Antibody Fv designs against bacterial 3-dehydroquinate dehydratase

The binder covers a helix on the enzyme's surface, the loop and strand that follow it, and part of the C-terminal tail. This patch mixes charged side chains with small nonpolar ones and an exposed stretch of backbone. All structures and binding effects described here are computed, and none is measured.

Target sequence: MKFLIINGPNLNLLGKRQPEIYGRVSLDEINQQLKSLAAEYRVALEFFQSNSEGEIIDVLHRAGTDKTDIDCIILNPGALTHYSYALADAVAAISIPVIEVHLSNIYGREKFRRESVVASVATGQITGFGPASYIAAFYAALYLLGKEMRRI

Starting Fv: VH: EVQLVESGAEVKKPGASVKVSCKASGYTFTDSAIHWVRQAPGQRLEWMGWIIVYYDKTKYSQKFQDRVTITRDTSASTAYMELSSLRSEDTAIYYCAREEIIEPNPEVFGEFGGMDYWGQGTLVTVSS VL: QSALTQPASVSGSPGQSITISCTGTSSDIGRYKEVSWFQQHPGKAPKLMLYDVSKRASGVSSRFSGSKSGNTASLTISGLQAEDEADYYCSSLDTGVNYVFGGGTKLTVL

Numbering runs sequentially along each chain and follows no antibody scheme. Each design is built on and compared with the reference, the best design up to that point, which is initially the starting Fv.

1. Heavy-chain Y55F + E103D + F109L is predicted to diminish binding. In the reference, heavy-chain Y55 in CDR-H2 hydrogen-bonds to target Q32 and rests on K35 and S36. In CDR-H3, E103 forms a salt bridge with target K35, while F109 covers target K35, A38, A39 and L45. The substitutions remove a hydroxyl, shorten an acid and shrink a hydrophobic side chain, but the complex is modelled too uncertainly to show which matters.

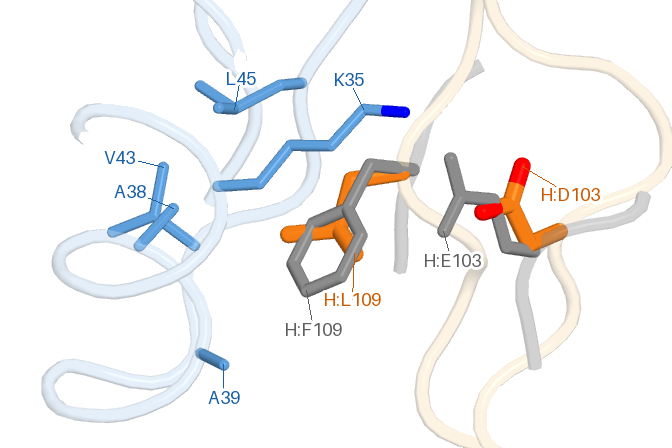
Heavy-chain F109L and E103D near target K35, A38, A39, V43 and L45, with old side chains gray, new ones orange and target residues blue. In every panel, a dashed line is a polar contact in that particular model; only those that persist from model to model count as bonds in the text.

2. With heavy-chain Y55K + F109M, predicted binding diminishes sharply. No reliable pose emerges, so the new contacts are unknown. Both positions lose a ring that lay against the target helix, and the lysine may also be repelled by target K35.

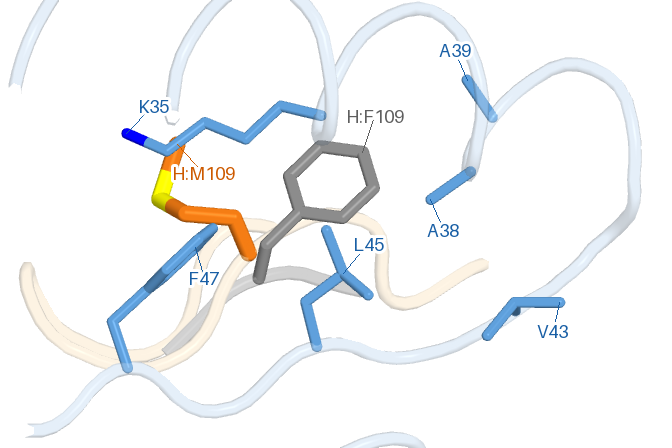
Heavy-chain F109M with target K35, A38, A39, V43, L45 and F47.

3. Heavy-chain K57N + V108W leaves predicted binding about the same. Asparagine keeps the lysine's hydrogen bond to target S36. In CDR-H3, valine only grazes target L45, whereas tryptophan lies against target K2 and E46. The added contact brings no evident benefit, and the reference stands.

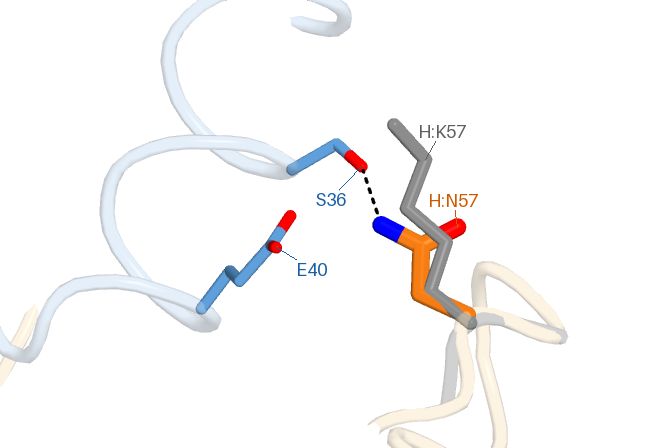
Heavy-chain K57N beside target S36 and E40.

4. Heavy-chain I101V + F112Y is predicted to have little effect on binding. Neither residue at CDR-H3 position 101 touches the target consistently. Heavy-chain F112 sits on target A39, R42 and V43, and tyrosine retains only R42. Light-chain Y32 and V97 also lose their contacts with target K147 and Y41, suggesting that these are dispensable.

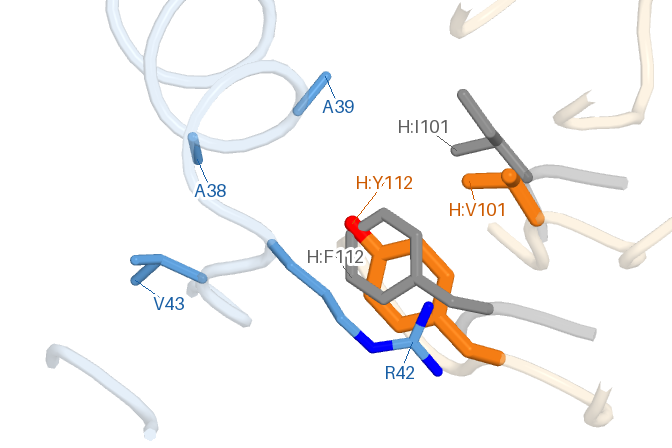
Heavy-chain F112Y and I101V with target A38, A39, R42 and V43.

5. For heavy-chain F109L with light-chain R31P + Y32E, predicted binding is essentially unchanged. Leucine gives up side-chain contact with target L45 but keeps the backbone hydrogen bond to it and still covers K35, A38 and A39. In CDR-L1, proline loses the arginine's hydrogen bond to the target G146 backbone, and glutamate leaves target K147, merely brushing M1 and L145. Light-chain E34 gains a salt bridge with target R42, which may offset these losses.

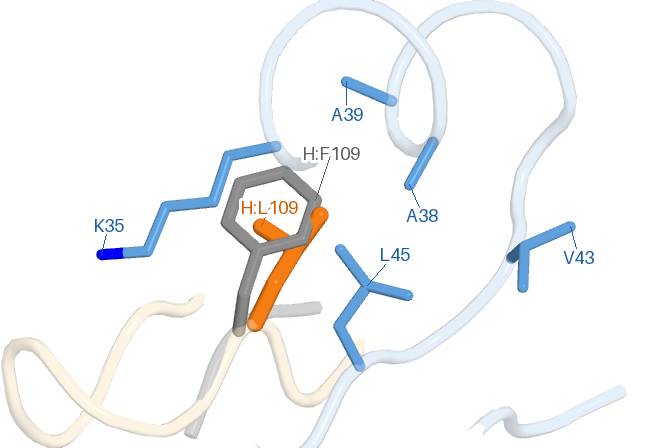
Heavy-chain F109L with target K35, A38, A39, V43 and L45.

6. Heavy-chain Y55D + T58Y is predicted to diminish binding greatly. In the reference, heavy-chain T58 makes a backbone hydrogen bond with target R150, and Y55 lies along the helix. The new complex cannot be placed with confidence. A short aspartate probably cannot replace the tyrosine's broad face, though the added bulk at position 58 could also contribute.

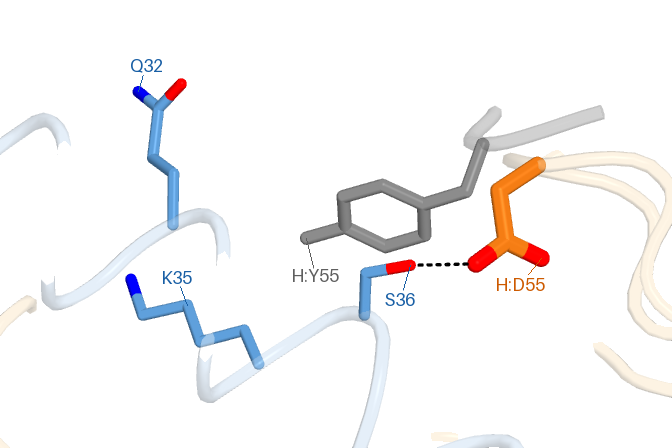
Heavy-chain Y55D beside target Q32, K35 and S36.

7. Heavy-chain N105S with light-chain V97R is predicted to boost binding, and this design becomes the reference. In CDR-L3, valine rests on target Y41, whereas arginine reaches target M1 and hydrogen-bonds to the backbone of Y41 and R42. Carbonyls at the end of a helix suit a positive hydrogen-bond donor, so arginine is the likelier cause, particularly as heavy-chain position 105 has no steady contact before or after. Heavy-chain K59 and E99 also settle against target Y41 and R42, respectively, while light-chain Y32 leaves target K147.

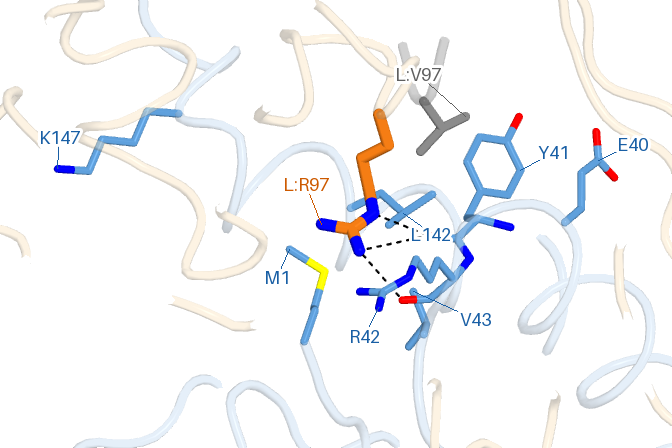
Light-chain V97R with target M1, E40, Y41, R42, V43, L142 and K147.

8. Light-chain R31E + Y99W boosts predicted binding and is carried forward as the reference. In CDR-L3, the tyrosine's hydrogen bond to target R42 gives way to tryptophan lying against that arginine, a pairing that can offer cation–π attraction. Light-chain R31 touches target L145 and G146, but glutamate makes no lasting contact. Heavy-chain I52 and F112 gain contact with target E40 and A39, while the packing newly made by heavy-chain K59 and E99 disappears, as does a hydrogen bond from light-chain E34 to target M1.

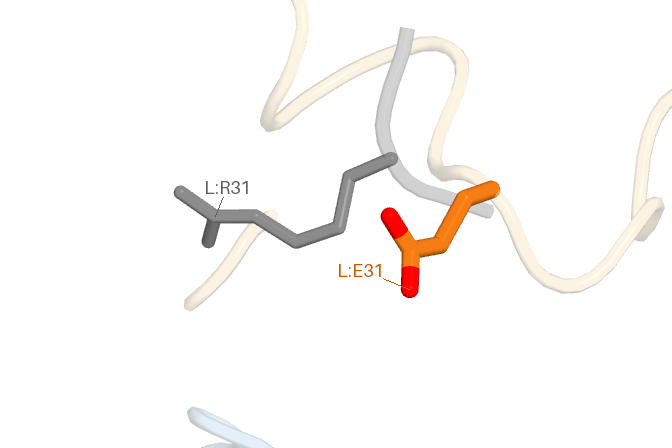
Light-chain R31E, with the old binder laid onto the new pose and no target residue close enough to draw.

9. Predicted binding diminishes with heavy-chain I101L + E107P and light-chain G96L. Heavy-chain position 101 still only skims target A39, proline keeps the backbone hydrogen bond to target F47, and light-chain position 96 stays clear of the target. Elsewhere, heavy-chain Y55 loses its bond to target Q32 and F109 loses target A38, although K57 gains contact with target E40. Introducing proline and removing glycine both restrict a loop, which may shift the fit on the helix.

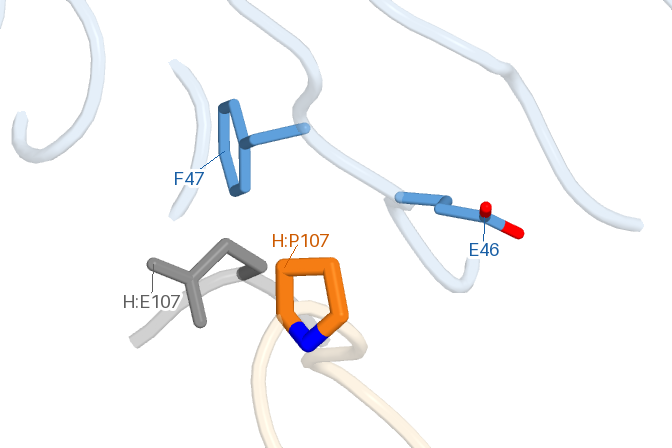
Heavy-chain E107P beside target E46 and F47.

10. Heavy-chain E107N with light-chain E31R makes no appreciable difference to predicted binding. Asparagine preserves the backbone pairing with target F47, and the restored arginine hydrogen-bonds to the target G146 backbone. Since reversing light-chain R31E costs nothing evident here, Y99W probably accounts for the gain in design 8.

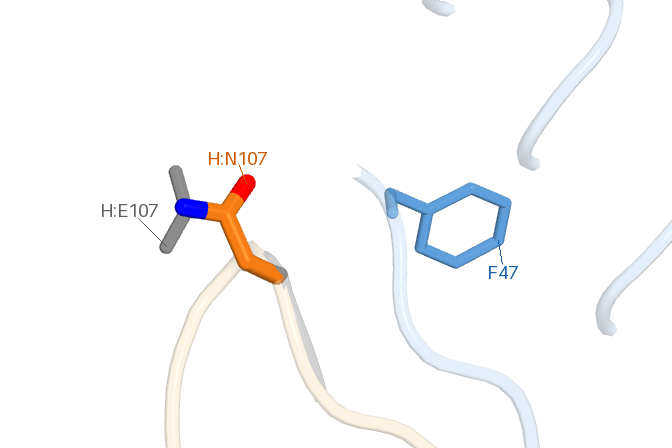
Heavy-chain E107N beside target F47.

11. Heavy-chain E103D + F112V with light-chain Y32H is predicted to diminish binding. Aspartate keeps the salt bridge to target K35 but no longer lies against it. Valine hardly reaches target R42, where phenylalanine covers A39, R42 and V43, and histidine loses the tyrosine's contact with target K147. The missing heavy-chain ring is a plausible cause, though the shorter acid appears in design 1 too and may share responsibility.

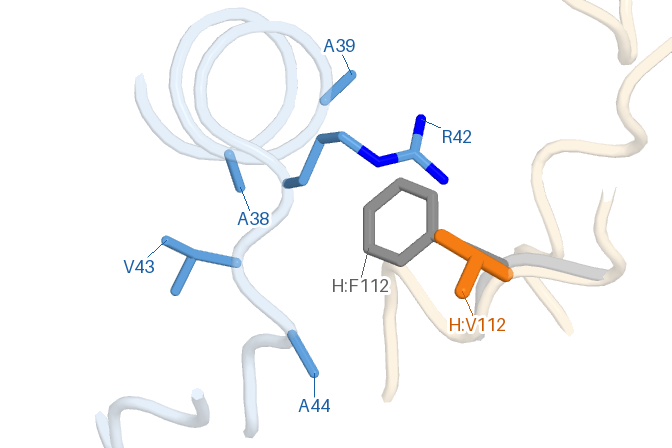
Heavy-chain F112V with target A38, A39, R42, V43 and A44.

12. Light-chain E31R + Y32F + E34D leaves predicted binding level with the reference. Arginine regains the target G146 backbone, phenylalanine rests on target K147 as tyrosine does, and aspartate keeps both the packing and the salt bridge with target R42. Either acid appears to serve at light-chain position 34.

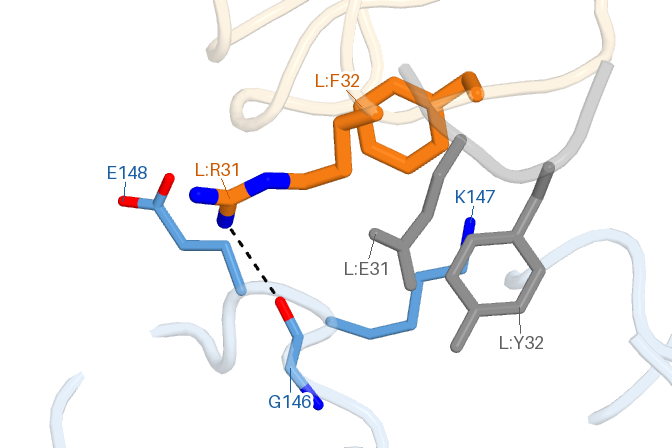
Light-chain E31R and Y32F near target G146, K147 and E148, with the old binder laid onto the new pose.

13. Predicted binding holds steady with heavy-chain E107N and light-chain Y32F. The backbone bond to target F47 persists, but this time phenylalanine makes no consistent contact with target K147. That contact again seems to matter little.

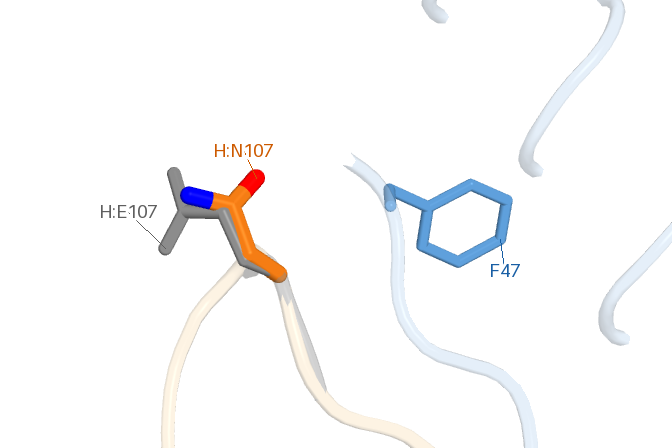
Heavy-chain E107N next to target F47.

14. Heavy-chain Y55H with light-chain Y32S is predicted to diminish binding. Histidine touches only target S36, losing the tyrosine's hydrogen bond to Q32 and its contact with K35. Serine does not hold target K147, but designs 5 and 13 tolerate that loss, so the heavy-chain substitution is the more probable cause.

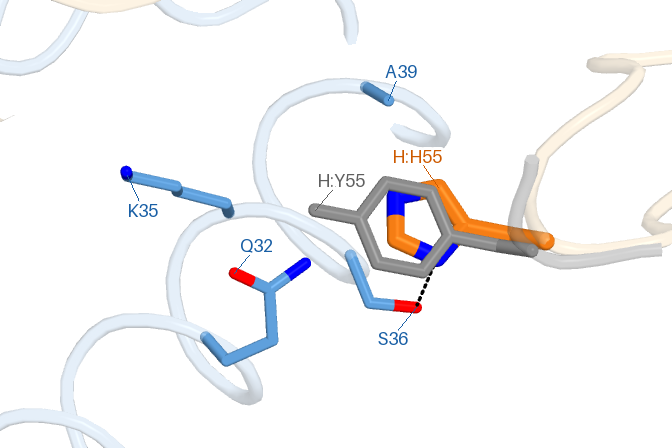
Heavy-chain Y55H with target Q32, K35, S36 and A39.

15. Heavy-chain P104K + E107N with light-chain D28N is predicted to boost binding and becomes the reference. Asparagine 107 keeps the backbone bond to target F47 and now also rests against it, and heavy-chain P106 gains a backbone hydrogen bond to target K35. Heavy-chain position 104 and light-chain position 28 make no steady target contact, before or after. E107N brings no gain in designs 10 and 13, so an indirect effect is likely, perhaps CDR-H3 relaxing without proline 104 or the binder becoming less negative.

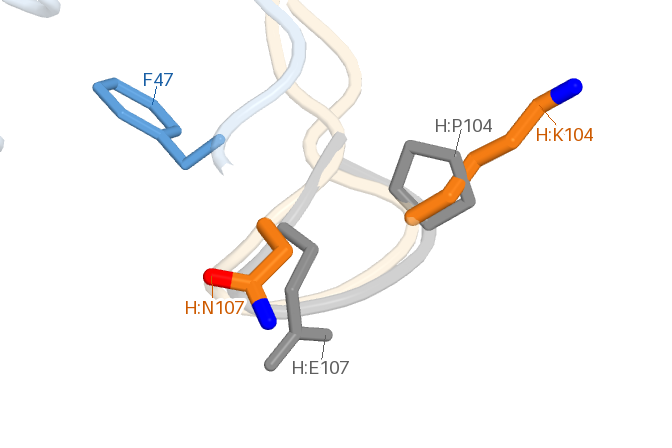
Heavy-chain E107N and P104K, with target F47.

Design 15 is the best overall, with a confidently modelled interface and predicted binding far above that of the starting Fv. It carries heavy-chain P104K + N105S + E107N and light-chain D28N + R31E + V97R + Y99W.

Final Fv: VH: EVQLVESGAEVKKPGASVKVSCKASGYTFTDSAIHWVRQAPGQRLEWMGWIIVYYDKTKYSQKFQDRVTITRDTSASTAYMELSSLRSEDTAIYYCAREEIIEKSPNVFGEFGGMDYWGQGTLVTVSS VL: QSALTQPASVSGSPGQSITISCTGTSSNIGEYKEVSWFQQHPGKAPKLMLYDVSKRASGVSSRFSGSKSGNTASLTISGLQAEDEADYYCSSLDTGRNWVFGGGTKLTVL

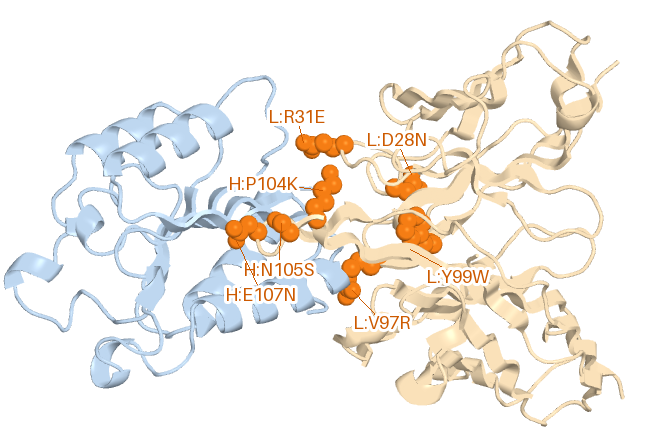
The whole final complex, with the target pale blue, the binder pale orange and side chains that differ from the start as orange spheres.

On the target helix, the predictions favor tyrosine at heavy-chain 55, bonded to target Q32 and lying over K35 and S36. They also favor a hydrophobic side chain at heavy-chain 109 over target A38 and A39, and glutamate at heavy-chain 103 against target K35. Along the strand, target L45 and F47 pair with the backbone of heavy-chain 109 and 107, which tolerates some side-chain variation.

Target R42 is best served by rings and acids together: light-chain W99 and heavy-chain W50 and F112 lie against it, while heavy-chain E99 and light-chain E34 balance its charge. Arginine is favored at light-chain 97, where in the final model it forms a salt bridge with target E40, as heavy-chain K57 does. Contacts from light-chain 31 and 32 to the target's tail appear optional.

The predictions argue against replacing heavy-chain Y55, since every design that does so fares worse. More tentatively, they disfavor shrinking heavy-chain F112, shortening heavy-chain E103 or stiffening the CDR3 loops, although each of these changes is tried only alongside others.